Designing a minibinder for the HU protein of Mycoplasmopsis cynos

A histidine on a loop, flanked by a serine and a phenylalanine, marks one side of this site on DNA-binding protein HU from Mycoplasmopsis cynos. Much of the remainder is helical, mixing hydrophobic and charged side chains. The binder is a helical protein of 94 residues.

Target: MTKKDFVAQVAEMTEDTLNLSPKQVNEVLETMLFVLKEQLLIEDSVRLSHFGIFSTVVKPQRTIINRFTKQEQVVPQKRIIKYKPSKYLRDLINFK

Starting binder: GEEEELSEEDRRALEKARALVFLLHIMADVGPAAFGIEMPEEVMKMLEKLMEKLKSAKTEEAIERVREFAKKLGEAARPWVEKVLEKIEERKKQ

The predicted pose of the binder on its target:
């Protein structure tokens, strides 16, 4: 499923209530993704209600002693992105 | 769970209500974060009530109430949804 197909499906499923065009749904989705990306650059986490939590974890640079070479070894700083699904979403995909 | 004898129309009504809940939650996050415009409290309360109705919607009567309530929520949310969309358009024309 492409983003275009997803957007069209959401627009169709909400036609009776919100009557948004696929273009308008896409603009909301793109704006949400833009905000999410910007917040992940400066925040520890971003919560999307009833979807989940996106977070970054910074693993700091550290120096260890390599047991075999006896030399210092630098492990560089690394950022990773984590996603924790909400209970609502986990229950939904298990038909609860 | 009970035995599933829901009509295709009833199953579709539940799916549509879930899609509405999903889209409104996205917009409730986007409006404040992007533009500083909060979803009205009464619309948020209706959204929460629809979620409660969805959890217990197992009979034709309950599903019809979900359908009717989703339409009311859409109508109540529409002025705010249009404001969010207007702000998105304004940003794109900068």
């Amino acid at each position: 499923m492409t983003k275009k197909d997803f957007v069209a499906q959401v627009a169709e499923m909400t036609e009776d209530t919100l009557n948004l065009s696929p273009k308008q749904v896409n603009e909301v989705l793109e704006t949400m993704l833009f905000v999410l990306k910007e917040q992940l650059l400066i925040e520890d986490s971003v919560r999307l209600s009833h979807f989940g939590i996106f977070s970054t974890v910074v693993k700091p640079q550290r120096t260890i002693i390599n047991r075999f070479t006896k030399q210092e070894q630098v492990v560089p700083q690394k950022r990773i992105i984590k996603y924790k699904p909400s209970k609502y979403l986990r229950d939904l995909i298990n038909f609860k | 769970g009970e035995e599933e004898e829901l009509s295709e129309e009833d199953r579709r009504a539940l799916e549509k209500a879930r899609a509405l809940v999903f889209l409104l939650h996205i917009m409730a996050d986007v409006g404040p974060a992007a533009f500083g415009i909060e979803m009205p409290e009464e619309v948020m309360k209706m959204l929460e009530k629809l979620m409660e109705k969805l959890k217990s919607a197992k009979t034709e009567e309950a599903i019809e109430r979900v359908r009717e309530f989703a339409k009311k929520l859409g109508e109540a949310a529409r002025p705010w949804v249009e404001k969010v969309l207007e702000k998105i358009e304004e940003r794109k024309k900068q």

All structures and outcomes here come from a structural model and are unverified predictions. Each trial mutates the reference, meaning the best design so far. Mutated residues belong to the binder and are spelled out, while three-letter names such as His50 denote the target unless marked as the binder's.

1. Leucine 23 to alanine and aspartate 29 to methionine both lie in helix 1. The leucine rests against Val10 and Leu18, the aspartate against Leu48. Does this variant hold the target more or less tightly than the reference? Prediction: less tightly, so the reference stays. Methionine adds contact with Met32, but alanine only grazes Thr14 and Leu18, and binder Leu24 loses Leu18. Shrinking the leucine may leave a hydrophobic patch poorly covered.

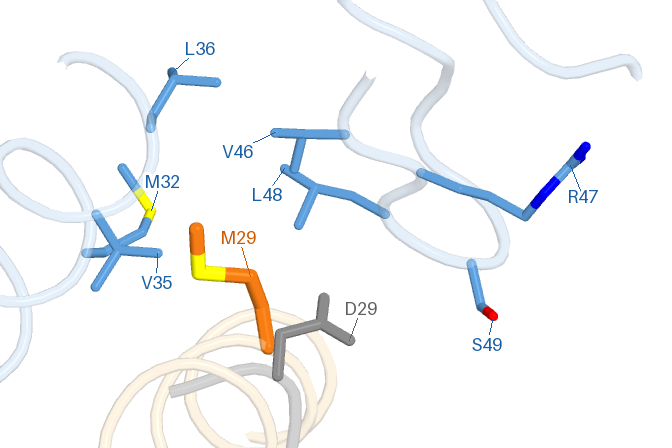
Aspartate 29 to methionine near Met32 and Leu48, with the old side chain gray, the new one orange and target residues blue. Here and below, any dashes link polar atoms that lie close in one sampled model; only those that persist from model to model count as bonds in the text.

2. Alanine 33 to valine, methionine 51 to histidine and arginine 78 to phenylalanine span the three helices. The alanine grazes Val35, the methionine meets His50 and Tyr88, and the arginine brushes Thr17 and Leu18. Would you expect these mutations to help engagement? Prediction: no, it seems unaffected, and the reference stays. Valine settles against Val35, histidine hydrogen-bonds to His50, as does binder Glu48, and phenylalanine hardly reaches Leu18. Added contacts need not bring a net gain.

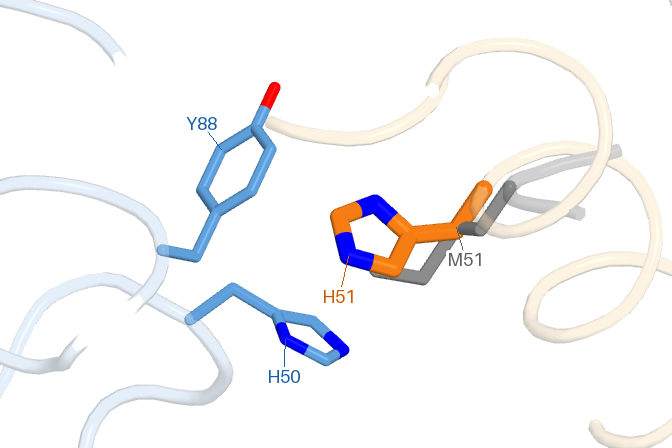
Methionine 51 to histidine, beside His50 and Tyr88.

3. Histidine 25 to threonine replaces a helix 1 residue that lies against Ser49 and hydrogen-bonds to His50. Valine 81 to isoleucine enlarges a helix 3 residue touching Leu20. Do they leave affinity intact? Prediction: yes, it is about equal, and the reference stays. Threonine gives up the hydrogen bond, while isoleucine keeps Leu20. Fresh hydrophobic contacts with Met32, Val35 and Leu48 may offset the losses.

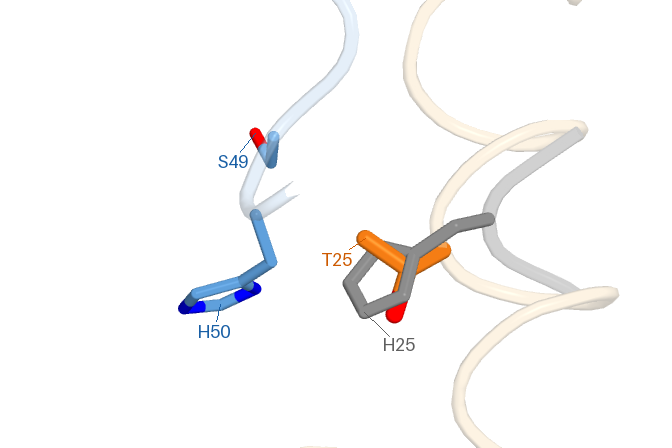
Histidine 25 to threonine, beside Ser49 and His50.

4. Lysine 16 to tyrosine alters a helix 1 residue that touches Met13 and forms a salt bridge with Asp16. Leucine 85 to tyrosine alters a helix 3 contact with Gln24. Is it correct that this variant outperforms the reference? Prediction: no, it underperforms and is dropped. Tyrosine 16 hydrogen-bonds to Glu12 and tyrosine 85 to the Gln24 backbone, but the salt bridge goes and binder Ile88 loses Val28. The lost charge pair or the added bulk could be responsible.

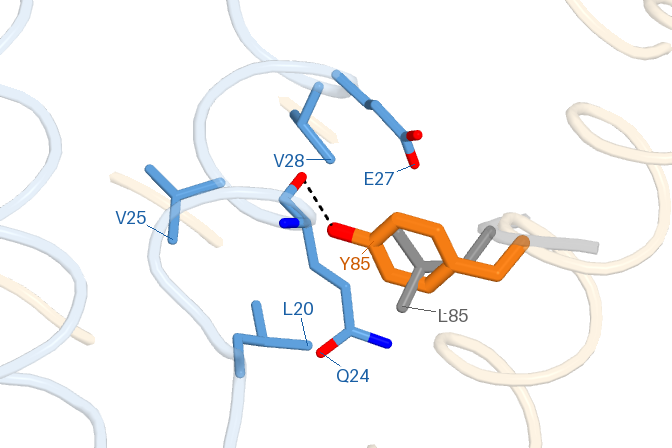
Leucine 85 to tyrosine, near Leu20, Gln24 and Val28.

5. Aspartate 29 to asparagine neutralizes the residue against Leu48, and lysine 71 to leucine replaces a helix 3 residue that skims Thr17. Does the variant bind better or worse than the reference? Prediction: better, and this becomes the reference. Asparagine hydrogen-bonds to the Ser49 backbone and leucine leans on Asp16. Binder Phe22 gains Val10, and binder His25 gains Phe51 and Tyr88. Helix 1 may sit more snugly, though neither mutation can be credited alone.

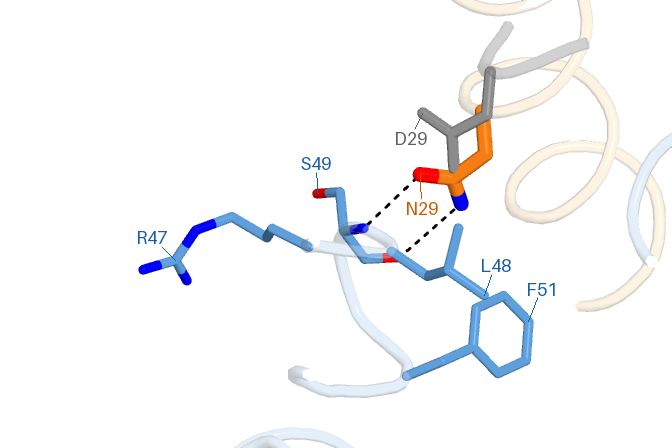
Aspartate 29 to asparagine, near Leu48 and Ser49.

6. Phenylalanine 22 to leucine, leucine 23 to isoleucine and leucine 85 to isoleucine all preserve hydrophobic character. The phenylalanine touches Phe6, Val10, Leu29 and Phe51; leucine 23 touches Val10, Thr14 and Leu18; leucine 85 touches Leu20 and Gln24. Should the swaps help engagement? Prediction: no, they should hinder it, so the reference stays. Position 22 loses Val10 and Leu29, position 23 trades Thr14 and Leu18 for Val28, and position 85 keeps its partners. Shape probably matters here as well as hydrophobicity.

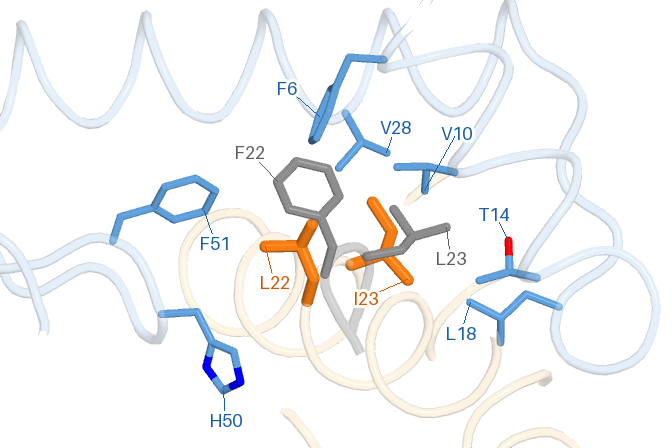
Leucine 23 to isoleucine and phenylalanine 22 to leucine, among Phe6, Val10, Leu18 and Phe51.

7. Leucine 24 to valine shortens a helix 1 contact with Leu18. It comes with alanine 34 to serine, at a residue grazing Thr31 and Val35, and glutamate 89 to glycine, which removes a like charge near Glu27. Does affinity stay intact? Prediction: no, it drops, and the reference stays. Valine no longer reaches the target, serine still only grazes it, and binder Phe22 and Ile26 lose Leu29. Poorer packing, or glycine destabilizing helix 3, may outweigh any relief from repulsion.

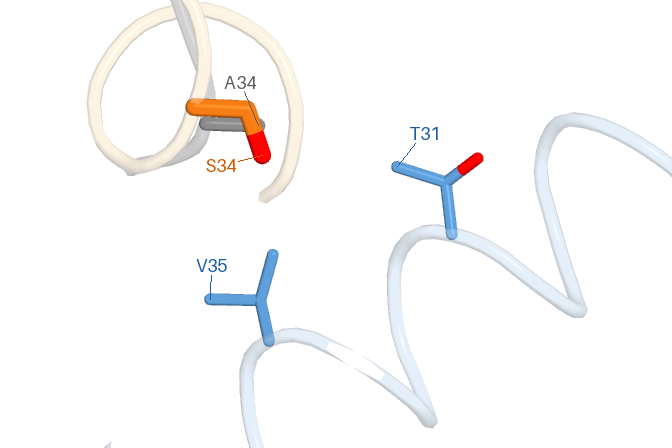
Alanine 34 to serine, beside Thr31 and Val35.

8. Leucine 24 to valine now accompanies valine 81 to tyrosine and leucine 85 to tyrosine. The old residues touch Leu18, Leu20, and Leu20 with Gln24, respectively. Is it correct that this variant beats the reference? Prediction: no, it underperforms badly and is dropped. Position 24 again loses contact. Tyrosine 81 spans Leu18 and Leu20, but tyrosine 85 keeps only Gln24, and helix 1 loses contacts with Leu29 and Phe51. The large rings may prop the binder out of position.

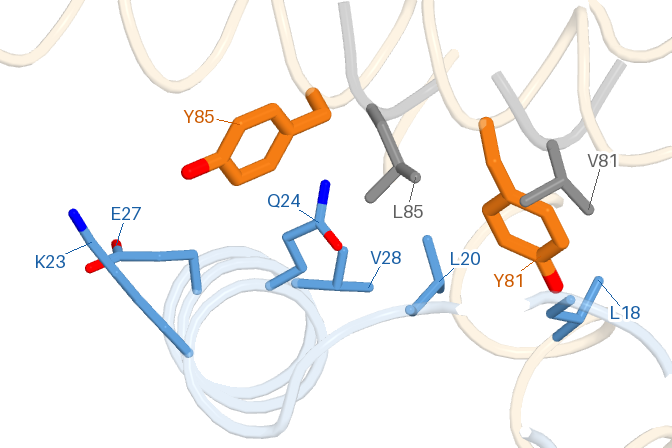
Leucine 85 to tyrosine and valine 81 to tyrosine, near Leu18, Leu20 and Gln24.

9. Lysine 16 to leucine replaces the partner of Met13 and Asp16, and leucine 23 to glutamate replaces the partner of Val10, Thr14 and Leu18. Is the resulting binder stronger or weaker than the reference? Prediction: far weaker, so the reference stays. The model cannot place this variant reliably, so its contacts are unknown. Burying a carboxylate among hydrophobic residues is probably costly, and leucine cannot form the salt bridge.

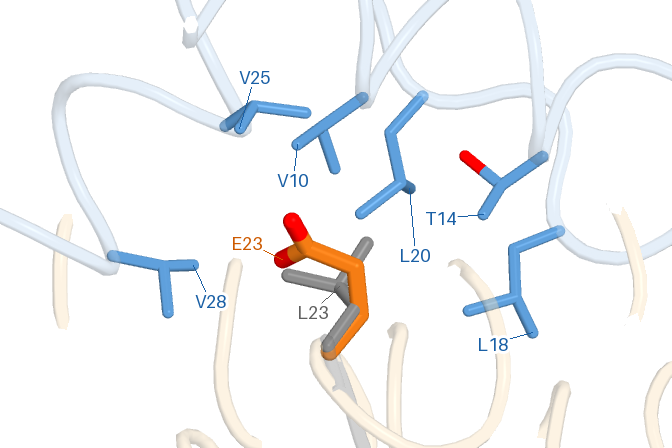
Leucine 23 to glutamate near Val10, Thr14 and Leu18, with the variant laid onto the earlier design's pose.

10. Alanine 19 to aspartate and methionine 27 to leucine change helix 1 residues touching Met13 and Val28, respectively. Isoleucine 88 to valine changes a helix 3 residue touching Glu27 and Val28. Would you expect them to help engagement? Prediction: no, they should hinder it greatly, and the reference stays. Aspartate and leucine keep their partners, while valine trades Val28 for Thr31. Binder Phe22 loses Val10 and Leu29, and binder His25 loses Phe51. A charge against Met13 may unseat helix 1, although the cause is not isolated.

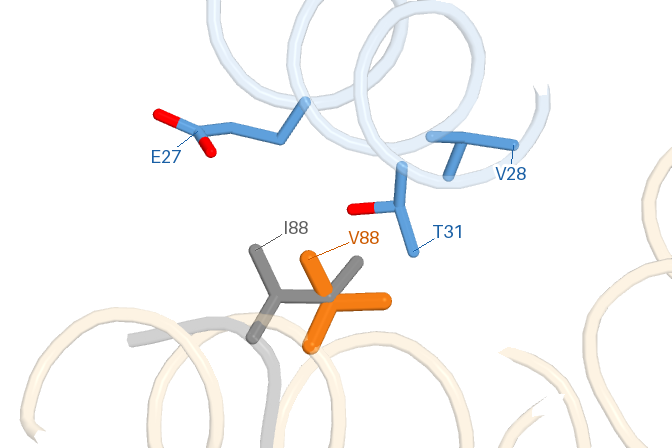
Isoleucine 88 to valine, beside Glu27, Val28 and Thr31.

11. Leucine 20 to arginine alters a helix 1 residue lying on Thr17 and Leu18, and arginine 91 to phenylalanine alters a helix 3 residue lying on Phe34. Is affinity left intact? Prediction: no, it drops steeply, and the reference stays. No dependable arrangement of the complex emerges. Arginine plausibly suits the hydrophobic surface of Leu18 poorly, but the phenylalanine could also contribute.

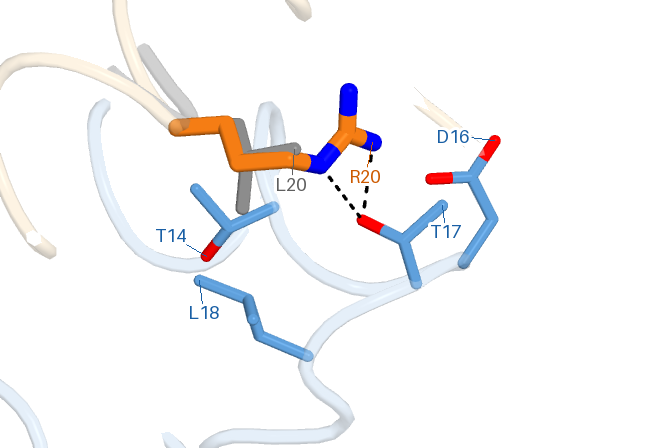
Leucine 20 to arginine, near Thr17 and Leu18.

12. Histidine 25 to serine shrinks the residue against His50, Phe51 and Tyr88, while arginine 91 to methionine replaces the partner of Phe34. Is it correct that this variant outperforms the reference? Prediction: no, it is on par, and the reference stays. Serine loses Tyr88 but keeps Phe51 and hydrogen-bonds to His50, which binder Leu47 now touches. Methionine only brushes Thr31. Neither long original side chain appears essential.

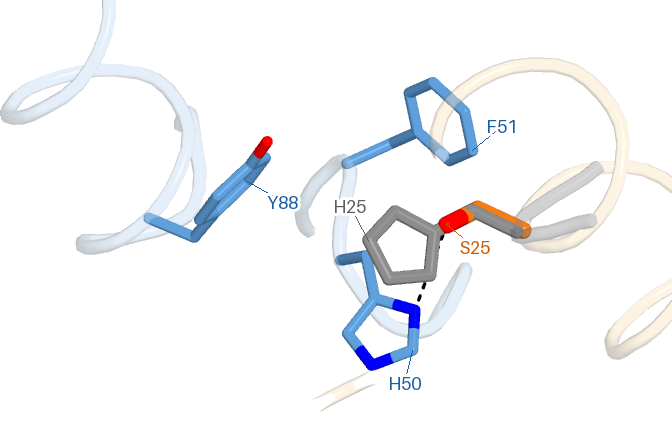
Histidine 25 to serine, beside His50, Phe51 and Tyr88.

13. Glutamate 15 to aspartate, asparagine 29 to arginine and valine 30 to glutamine all lie in helix 1. The glutamate touches Met13, the asparagine touches Leu48 and bonds to the Ser49 backbone, and the valine touches Thr31 and Met32. Does this variant bind better or worse than the reference? Prediction: far worse, so the reference stays. Aspartate scarcely reaches Met13, arginine abandons Leu48 and Ser49 for the Arg47 backbone, and glutamine trades Thr31 for Val35. The Val10, Phe51 and Tyr88 contacts gained in trial 5 vanish, suggesting that the longer polar side chains displace the helix.

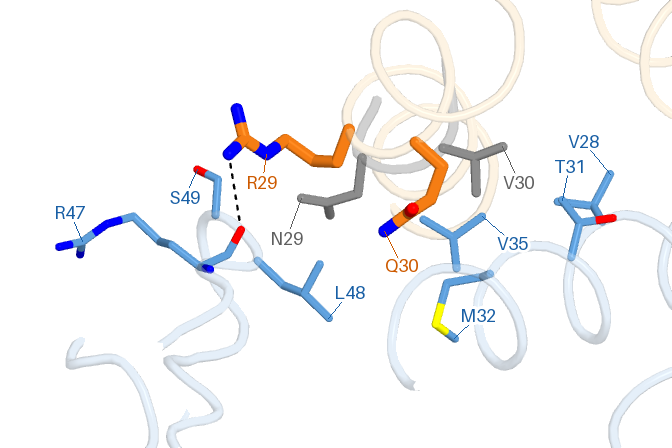
Asparagine 29 to arginine and valine 30 to glutamine, near Met32, Arg47, Leu48 and Ser49.

14. Isoleucine 26 to valine trims a helix 1 residue against Leu29, Met32 and Phe51. Proline 32 to arginine changes one with no lasting target contact. Should they help engagement? Prediction: yes, and this becomes the reference. Valine keeps the same partners and arginine makes no stable contact, so their contacts do not explain the gain. Replacing proline may steady the helix, and binder Lys92 no longer sits near the like-charged Lys23.

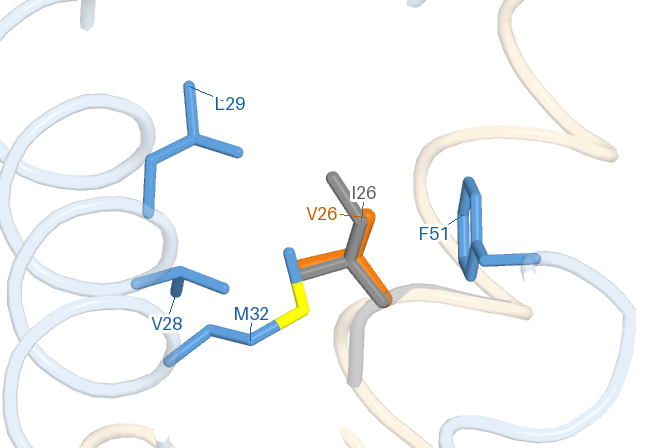
Isoleucine 26 to valine, among Val28, Leu29, Met32 and Phe51.

15. Histidine 25 to serine, at the contact with His50, Phe51 and Tyr88, now joins leucine 54 to isoleucine in helix 2 and lysine 58 to arginine in a loop. Neither added position holds the target. Does affinity stay intact? Prediction: yes, it is about equal, and the reference stays. Serine and binder Glu48 hydrogen-bond to His50, while isoleucine and arginine remain off the interface. Serine again looks like an even exchange.

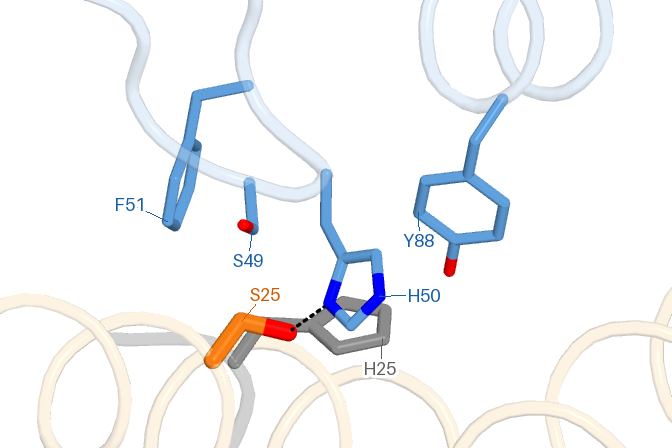
Histidine 25 to serine, near Ser49, His50, Phe51 and Tyr88.

16. Glutamate 3 to tyrosine, histidine 25 to serine and alanine 33 to leucine come together. The glutamate sits in a loop without steady target contact, the histidine touches His50, Phe51 and Tyr88, and the alanine grazes Val35. Is it correct that this variant outperforms the reference? Prediction: yes, and it becomes the reference. Tyrosine stays off the interface, serine bonds to His50, and leucine rests on Val35. Binder Arg32 bonds to the Arg47 backbone and binder Met44 reaches His50. Since earlier serine variants were on par, leucine is a plausible contributor, though valine also reached Val35 in trial 2 without a net gain.

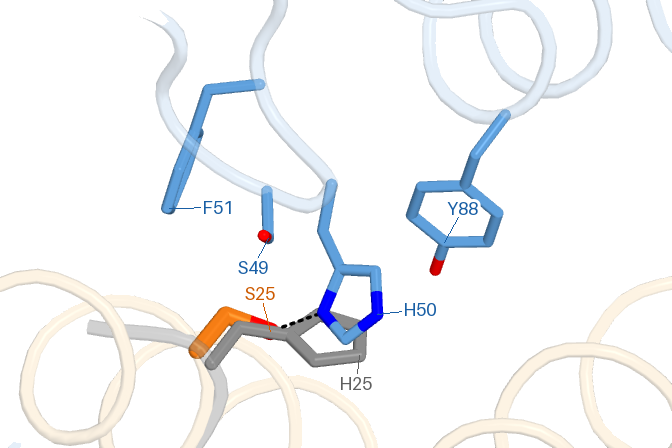
Histidine 25 to serine, with Ser49, His50, Phe51 and Tyr88 around it.

17. Alanine 34 to phenylalanine enlarges a residue skimming Thr31 and Val35, and alanine 70 to histidine enlarges a helix 3 residue skimming Thr17. Is the target held more or less tightly than by the reference? Prediction: neither; binding looks about equal, and the reference stays. Phenylalanine lies against Thr31, Phe34 and Val35, while histidine still only skims Thr17. This edge seems to accept bulk without rewarding it.

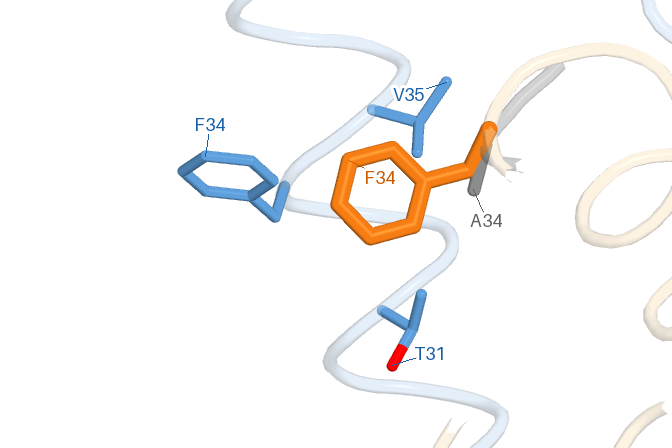
Alanine 34 to phenylalanine, beside Thr31, Phe34 and Val35.

18. Asparagine 29 to aspartate restores a charge beside Met32, Leu48 and Ser49. Lysine 55 to methionine replaces a helix 2 residue that touches Phe95 and pairs with Asp91, and arginine 78 to lysine replaces one bonded to the Thr17 backbone. Would you expect them to help engagement? Prediction: no, it seems unaffected, and the reference stays. Aspartate keeps the Ser49 backbone bond and also bonds to its side chain. Methionine exchanges the salt bridge for packing on Asp91 and Leu92, and lysine loses the Thr17 bond. Position 29 may depend more on short, polar shape than on neutrality.

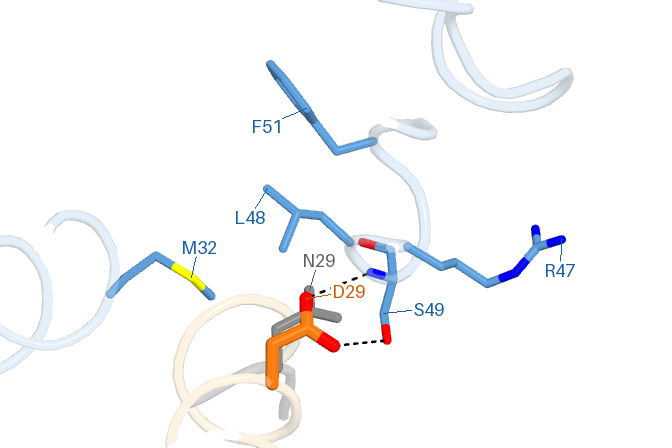
Asparagine 29 to aspartate, near Met32, Leu48 and Ser49.

19. Alanine 34 to methionine extends the residue grazing Thr31 and Val35, and methionine 44 to phenylalanine changes a helix 2 contact with His50. Is affinity left intact? Prediction: yes, it is about equal, and the reference stays. Methionine reaches Phe34 and Val35, and phenylalanine keeps His50, although binder Glu48 stops packing there. Extra bulk at position 34 again brings no evident benefit.

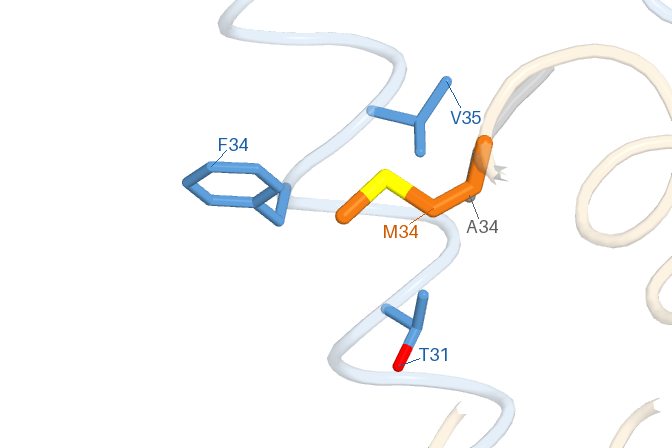
Alanine 34 to methionine, beside Thr31, Phe34 and Val35.

The best design is the trial 16 variant, which also carries the mutations of trials 5 and 14. It is predicted to bind far better than the starting design, with a confidently modelled interface.

Final binder: GEYEELSEEDRRALEKARALVFLLSVMANVGRLAFGIEMPEEVMKMLEKLMEKLKSAKTEEAIERVREFALKLGEAARPWVEKVLEKIEERKKQ

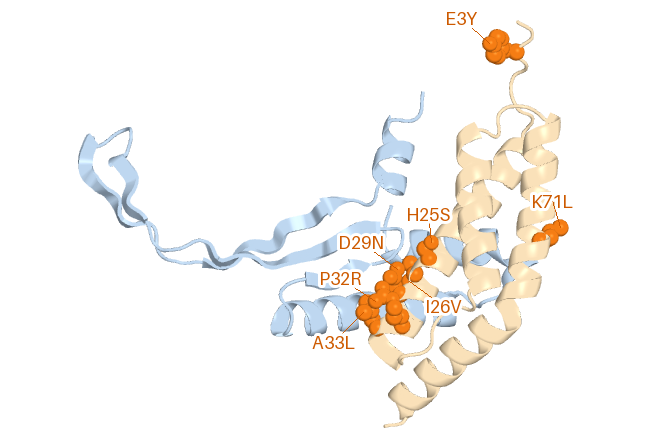
The final complex, with the target pale blue, the binder pale orange and side chains that differ from the start as orange spheres.

For this target, the predictions favor a closely fitted hydrophobic face on helix 1. Binder Phe22 and Val26 cover Leu29 and Phe51, binder Leu20, Leu23 and Leu24 surround Leu18, and binder Met27, Val30 and Leu33 extend the face across Val28, Met32 and Val35. In helix 3, they favor moderate aliphatic side chains at positions 81, 85 and 88, near Leu20, Gln24 and Val28.

Around that face, they favor asparagine or aspartate at position 29 to bond with Ser49, and serine or histidine at position 25 beside His50. Binder Arg12, Lys16 and Lys92 supply positive partners for Glu12, Asp16 and Glu27. Position 34 tolerates large hydrophobic residues without evident gain.

Because the mutations come in groups, the warnings are inferences. The predictions disfavor charges at positions 19, 20 and 23, smaller side chains at 22 to 24, long ones at 29, glutamine at 30, tyrosine at 81 or 85, and loss of the lysine at 16.